Client: The target is a glutaredoxin domain-containing protein from Pentapetalae: MQTPTPTKVHELVAENTVIVFGQRGCCMCYVMKLLLLGLGVNPAIFGLDDGDVEDVSNELLKISGESSVELPVVFVGGKLFGGLERLMAMHITGELVPILKEAKALWL

The starting nanobody, numbered sequentially along its chain, is: QVQLQESGGGLVQAGESLRLSCAASGGTFSIQIMGWFRQAPGKEREFVASILRSGSTTYAMDFVKGRFTISRDNSKNTLYLQMNSLKPEDTAVYYCAAADEYGREDREEDYDYWGQGTQVTVSS

A model of the two together, with the target as the first chain:
């Protein structure tokens, strides 16, 4: 059985304007998906199994340049945006939609 | 609910070609990956090929590389498998599958939706 490689993770971040990474079946990933869909964004979703978490997390750290990452996270425009808490906070303050438009995830 | 319907199977001679189609309907906006699996008589279902929702990135098992080409037409929500240079060992029921999340493309447990299958028989 083949697992996703670091190259696949980098390609997915580059090819998808909005992508969520989280463990398969994660409730927080589902909430993030529903929130984004409600705004008119259809995010890509990468569901990790337990065997993939360390390798994929390490690749996400390389892409984002951060010192740590706690799943689930969303990348917007190829850059780490944050997890569910940040997504919700920016939505509540009305800042999320402008960020999504700037990244071309929503049309003007 | 996503529904998948395969077509294009049949009986052919070794060396001939077939093109399988898989029409997707329902909540297809959620689909991240589509793929083909096959099951020969008395064997486990095995992965053949998959394609990401962008349509530009594909994966295929070594036993079909160079002979089978997976593609999709997102405007028609249709997945294709072009099978060239068919061999008797390609005889199987071919299944279309789709998933709402990326993951391990060759693991059938990661696919959420399945068609009923289409029979491909290759005579020598």
């Amino acid at each position: 059985m083949q697992t996703p490689t670091p190259t696949k993770v980098h390609e997915l971040v580059a090819e998808n304007t909005v992508i969520v990474f989280g463990q398969r079946g994660c409730c927080m990933c589902y909430v993030m998906k529903l929130l984004l869909l409600g705004l008119g964004v259809n995010p890509a979703i990468f569901g990790l199994d337990d065997g993939d978490v360390e390798d994929v997390s390490n690749e996400l750290l390389k892409i984002s340049g951060e010192s740590s990452v706690e799943l689930p996270v969303v990348f917007v425009g190829g850059k780490l945006f944050g997890g569910l808490e940040r997504l919700m906070a920016m939505h509540i303050t009305g800042e999320l939609v402008p960020i999504l438009k700037e990244a071309k995830a929503l049309w003007l | 609910q996503v529904q998948l319907q395969e077509s294009g199977g049949g009986l052919v001679q070794a060396g001939e070609s077939l093109r399988l189609s898989c029409a997707a309907s329902g909540g297809t906006f959620s689909i991240q990956i589509m793929g083909w699996f096959r099951q020969a008589p008395g064997k486990e279902r095995e992965f053949v090929a998959s394609i990401l929702r962008s349509g530009s990135t594909t994966y295929a098992m070594d036993f079909v590389k160079g002979r089978f080409t997976i593609s999709r037409d997102n405007s028609k929500n249709t997945l294709y498998l072009q099978m060239n240079s068919l061999k008797p060992e390609d005889t199987a029921v071919y299944y279309c599958a789709a998933a709402d999340e990326y993951g391990r493309e060759d693991r059938e447990e990661d696919y959420d939706y399945w068609g009923q299958g289409t029979q491909v028989t290759v005579s020598s």

Consultant: All structures and binding effects here are model predictions, so experiments might show something different.

Client: What happens with Y102E and R107K together in the binder's CDR3?

Consultant: The pair is predicted to weaken binding. Originally, Tyr102 rests against the target's Leu12 and Phe46, with its backbone hydrogen-bonded to Arg24, Ile45 and Gly47, while Arg107 forms a salt bridge with the target's Asp49. The variant cannot be placed reliably. Glutamate seems a poor match for that hydrophobic patch, but either edit could be responsible.

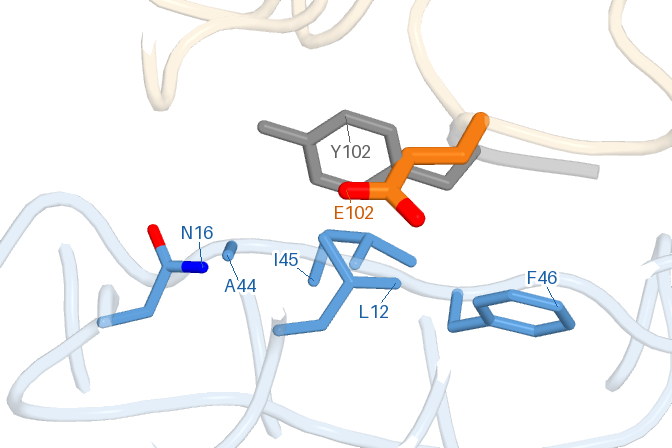
Y102E is overlaid on the earlier pose near Leu12 and Phe46, with the old side chain gray, the new one orange and target residues blue. In every panel, a dashed line is a polar contact in that particular model; the text goes by what most predictions agree on, which may be fewer bonds.

Client: What about R53W in CDR2?

Consultant: The predicted effect is negative. Arg53 hydrogen-bonds to the backbone of the target's Asn42 and lies against Ala44. With tryptophan, no dependable binding arrangement emerges, perhaps because its rigid rings fit less easily than a flexible side chain. The starting design remains the baseline.

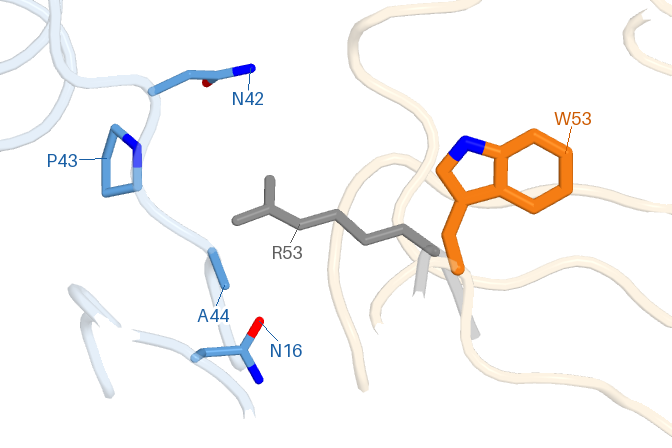
R53W is shown near the target's Asn16, Asn42, Pro43 and Ala44.

Client: How does R104G in CDR3 fare?

Consultant: It is computed to be unfavorable. Arg104 forms a salt bridge with the target's Asp52, and the variant's position on the target is uncertain. Glycine removes the charge and may also loosen the loop.

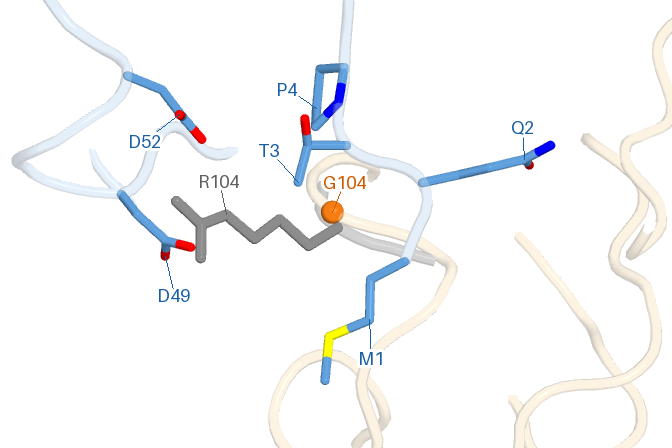
R104G appears with the target's Met1 through Pro4, Asp49 and Asp52.

Client: And E101P, in the same loop?

Consultant: This edit is predicted to weaken binding. Glu101 pairs with the target's Arg24 and touches Ile45 and Gly47. The proline variant has no trustworthy placement. Proline cannot make that salt bridge, and it may distort the neighboring backbone through which the binder's Tyr102 joins the target's strand.

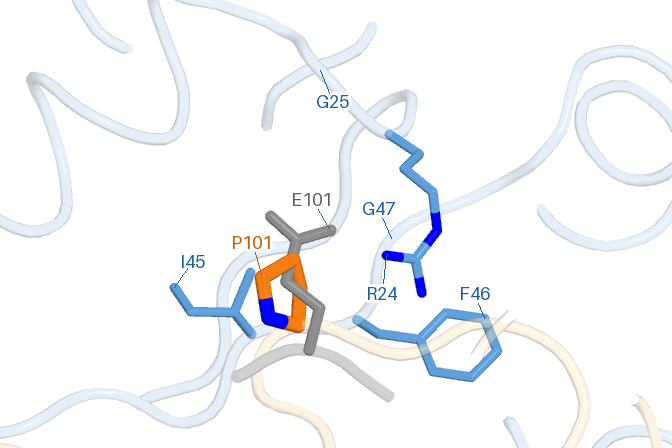
E101P is drawn beside the target's Arg24, Ile45, Phe46 and Gly47.

Client: What do L52Y and S54H do together in CDR2?

Consultant: Their predicted effect is strongly positive. Leu52 only grazes the target's Leu12, whereas Tyr52 settles against both Lys8 and Leu12. Ser54 hardly reaches the target's Glu15, whereas His54 contacts Glu11 and Glu15 and hydrogen-bonds to Glu11. The binder's Ser56 also gains a hydrogen bond to Glu11.

The rings appear to cover this helix better, although this variant cannot divide the credit between them. Both edits enter the baseline.

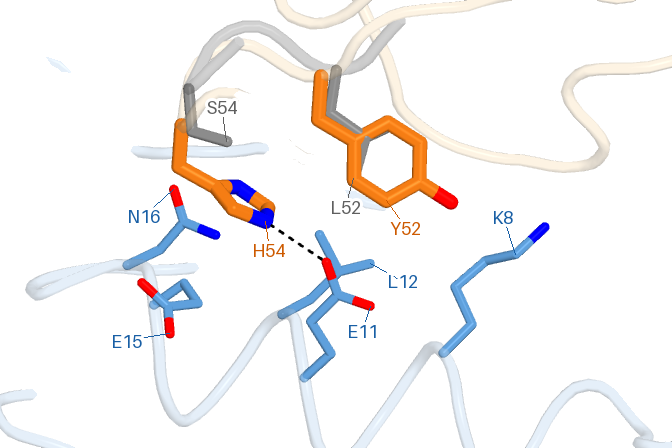
L52Y and S54H are shown with the target's Lys8, Glu11, Leu12 and Glu15.

Client: On that baseline, what does G103Y in CDR3 do?

Consultant: It is computed to be highly unfavorable. The backbone of Gly103 hydrogen-bonds to the target's Lys8, and with tyrosine the complex is no longer well defined. There may be no room for a large side chain, or the loop may need a backbone shape that glycine adopts more easily.

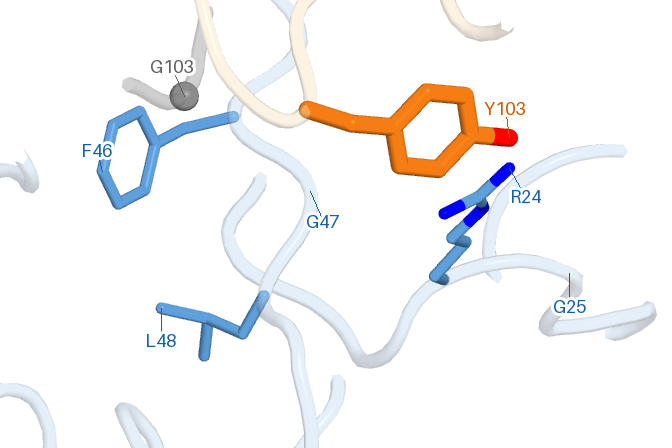
G103Y appears near the target's Arg24, Gly25, Phe46, Gly47 and Leu48.

Client: What about reversing a charge with R104E?

Consultant: That is predicted to weaken binding sharply. Arg104 still pairs with the target's Asp52 in the baseline, while the variant yields no reliable arrangement. Glutamate could repel that aspartate. Since glycine also fares poorly, losing arginine itself probably contributes.

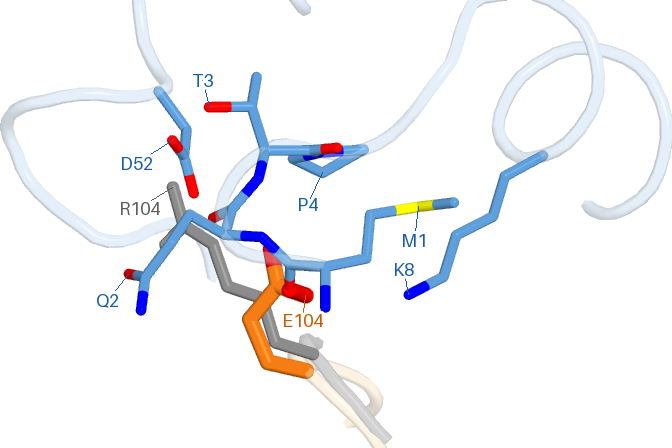
R104E is drawn with the target's Met1 through Pro4, Lys8 and Asp52.

Client: How do Y52F and R53N compare with the baseline?

Consultant: The predicted effect is essentially neutral, so neither is carried forward. Phe52 keeps the tyrosine's contacts with the target's Lys8 and Leu12, suggesting that the hydroxyl is dispensable. Asn53 loses the arginine's hydrogen bond to the backbone of the target's Asn42 and makes no lasting contact. That bond may be expendable too, unless the edits offset each other.

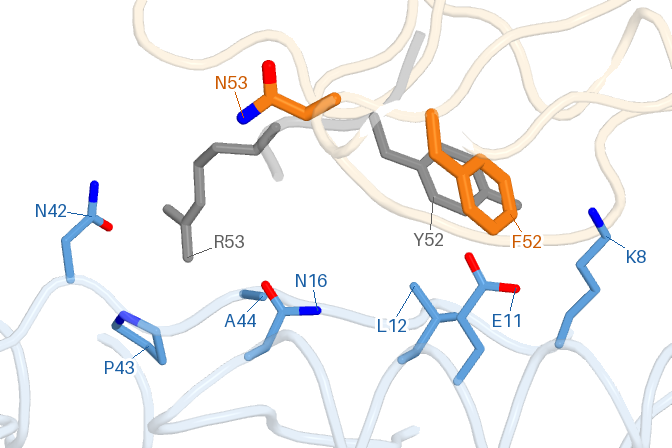
Y52F and R53N are shown near the target's Lys8, Leu12, Asn42 and Ala44.

Client: What is the outcome of D100L in CDR3?

Consultant: It is computed to be favorable and joins the baseline. Aspartate and leucine alike only brush the target's Ile45. Elsewhere, the binder's Tyr102 gains contact with the target's Ala44, while its Arg107 comes close to the similarly charged Arg24 of the target. These contacts do not clearly explain the gain, which might come indirectly through the loop's shape.

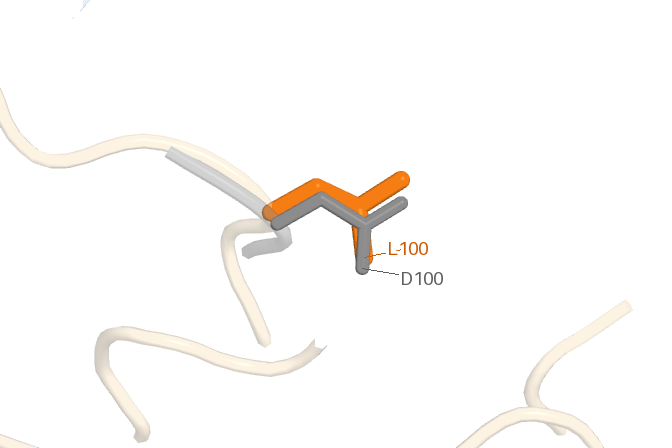
D100L is shown with no target residue close enough to be drawn.

Client: And S56R in CDR2?

Consultant: This edit is predicted to strengthen binding, and it is carried forward. Ser56 hydrogen-bonds to the target's Glu11. Arg56 forms a salt bridge there instead and lies against both Glu11 and Thr3, so its charge and reach probably suit this spot.

The binder's Phe29, Tyr52 and Arg53 also pick up contacts with the target's Leu37, Lys8 and Ala44, respectively. The gain comes despite Tyr102 leaving Ala44 and Arg104 losing its salt bridge to the target's Asp52, so that bridge appears not to be essential.

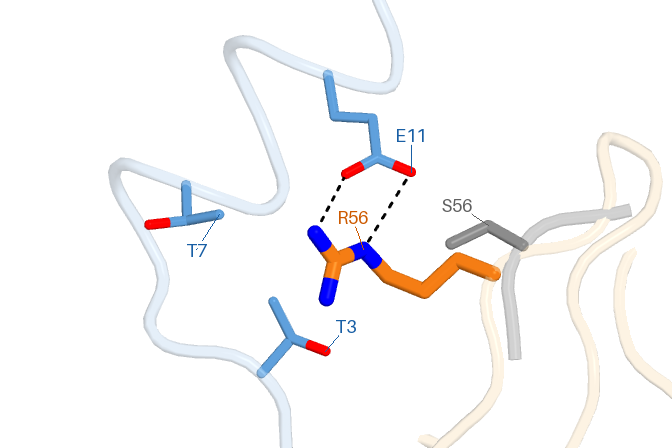
S56R is drawn beside the target's Thr3, Thr7 and Glu11.

Client: What if H54S restores the original serine?

Consultant: The predicted effect is strongly negative. His54 spans the target's Glu11 and Glu15, hydrogen-bonding to Glu11. Ser54 touches and hydrogen-bonds to Glu15 alone. The binder's Arg56 gains a salt bridge with Glu15 but leaves the target's Thr3, and Tyr52 loses the target's Lys8. This variant isolates the histidine's contribution, and suggests that its ring helps seat the whole loop on the helix.

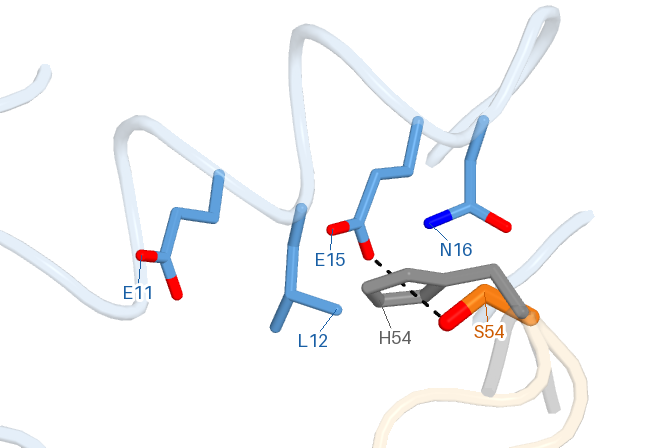
H54S appears with the target's Glu11, Leu12, Glu15 and Asn16.

Client: How does Y52V fare?

Consultant: Valine is computed to be very unfavorable. Tyr52 covers the target's Lys8 and Leu12, but Val52 keeps no consistent contact. The binder's His54 also loses the target's Glu11, and Arg56 loses Thr3. Given the original leucine's marginal contact and phenylalanine's retained ones, the position seems to need an aromatic ring's reach more than hydrophobicity alone.

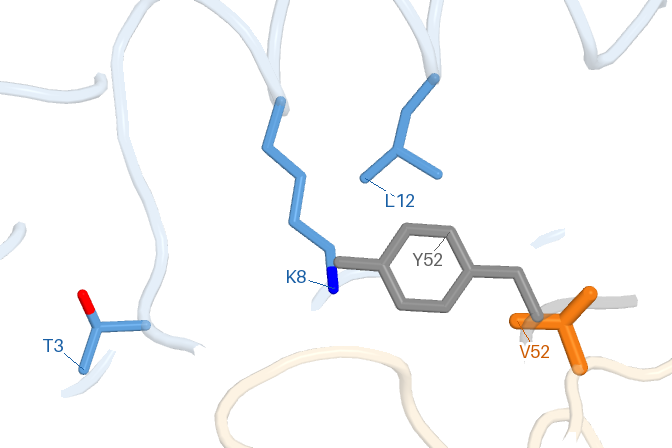
Y52V is shown near the target's Thr3, Lys8 and Leu12.

Client: What about L100N with G103K in CDR3?

Consultant: Together they are predicted to weaken binding greatly. In the baseline, Leu100 skims the target's Ile45 and the Gly103 backbone bonds to the target's Lys8. The variant cannot be positioned with confidence. Crowding at binder position 103 would fit the earlier tyrosine result, but losing the leucine could also matter.

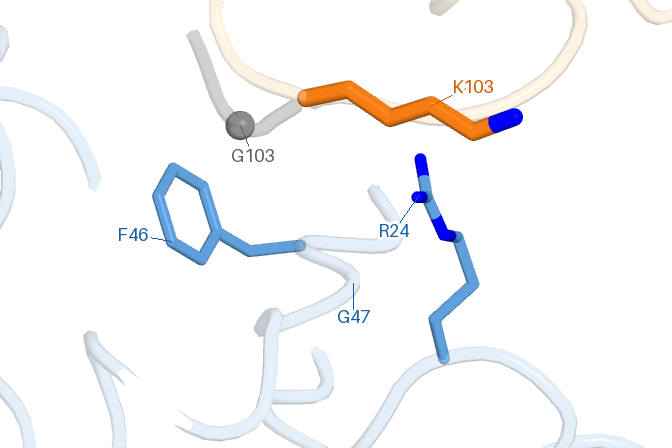
G103K is drawn near the target's Arg24, Phe46 and Gly47.

Client: What does R53G do?

Consultant: Its predicted effect is negative, by a wide margin. Arg53 now hydrogen-bonds to the target's Asn16 and the Asn42 backbone, and touches Ala44. Gly53 holds none of these. The binder's His54 switches its hydrogen bond from Glu11 to Glu15, while Phe29 and Tyr52 lose the target's Leu37 and Lys8. New contacts with the target's N-terminus evidently fail to compensate.

Asparagine, alongside Y52F on an earlier baseline, is tolerated without steady contacts, so glycine's flexibility may be part of the problem.

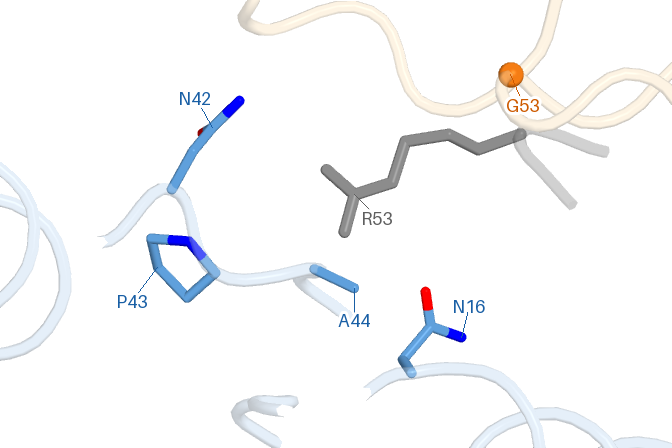
R53G appears with the target's Asn16, Asn42, Pro43 and Ala44.

Client: And Q32D in CDR1?

Consultant: It is computed to be strongly unfavorable. Gln32 rests against the target's Ala44, and the aspartate variant has no well-defined placement. A shorter, charged side chain may be poorly accommodated beside this small nonpolar residue.

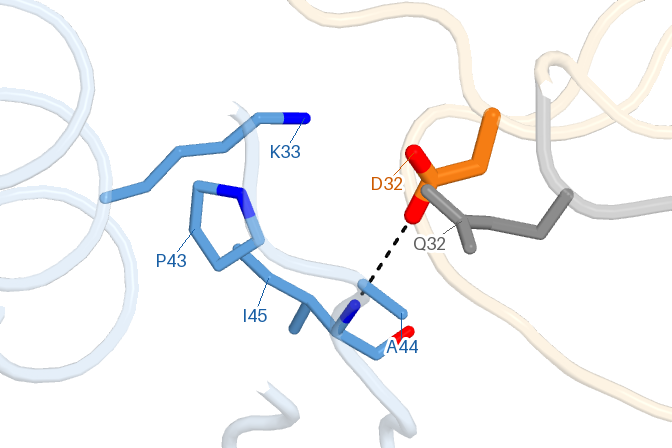
Q32D is shown near the target's Lys33, Pro43, Ala44 and Ile45.

Client: What happens with Q32K and H54S together?

Consultant: They are predicted to weaken binding considerably. In the baseline, Gln32 meets the target's Ala44 and His54 engages Glu11 and Glu15, but the variant's arrangement is unresolved. H54S is already very costly alone, so the lysine's share is unclear.

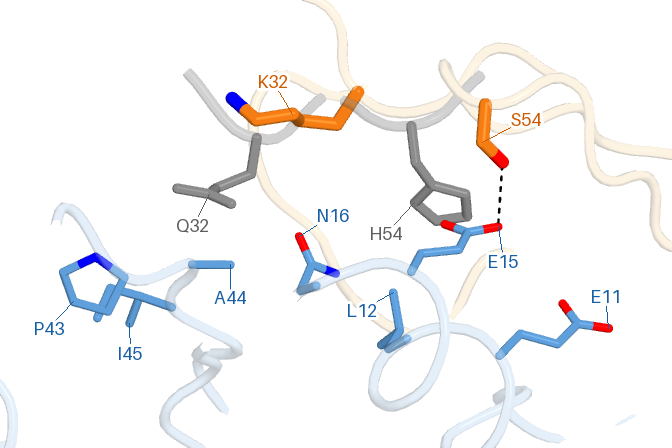
Q32K and H54S are drawn with the target's Glu11, Glu15, Pro43 and Ala44.

Client: Which design comes out best overall?

Consultant: The baseline carrying L52Y, S54H, S56R and D100L is predicted to bind far better than the start, with a confidently modelled interface. Its sequence is: QVQLQESGGGLVQAGESLRLSCAASGGTFSIQIMGWFRQAPGKEREFVASIYRHGRTTYAMDFVKGRFTISRDNSKNTLYLQMNSLKPEDTAVYYCAAALEYGREDREEDYDYWGQGTQVTVSS

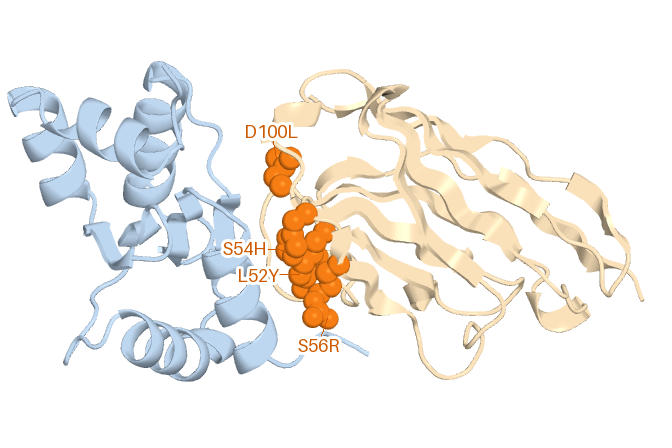
The final complex shows the target in pale blue and the binder in pale orange, with side chains that differ from the start as orange spheres.

Client: What does this target want from a binder?

Consultant: The predictions favor a CDR2 that covers the target's helix from Lys8 to Glu15. That means an aromatic ring at binder position 52 against Lys8 and Leu12, histidine at 54 across Glu11 and Glu15, and arginine at 56 pairing with Glu11. Arg53 adds contacts, though asparagine appears tolerable alongside Phe52.

In CDR3, they favor keeping Glu101 paired with the target's Arg24, and Tyr102 against Leu12 and Phe46 with its backbone bonded to the strand. Glycine is preferred at binder position 103, arginine at 104, and leucine over aspartate at 100. The binder's Glu105, Arg107 and Asp110 make modelled salt bridges with the target's Lys8, Asp49 and Arg24, though none is tested alone. In CDR1, neutral Gln32 suits the target's Ala44.

On the binder, the predictions argue against small side chains at 52 and 54, glycine or tryptophan at 53, proline at 101, bulk at 103, glycine or glutamate at 104, and aspartate at 32.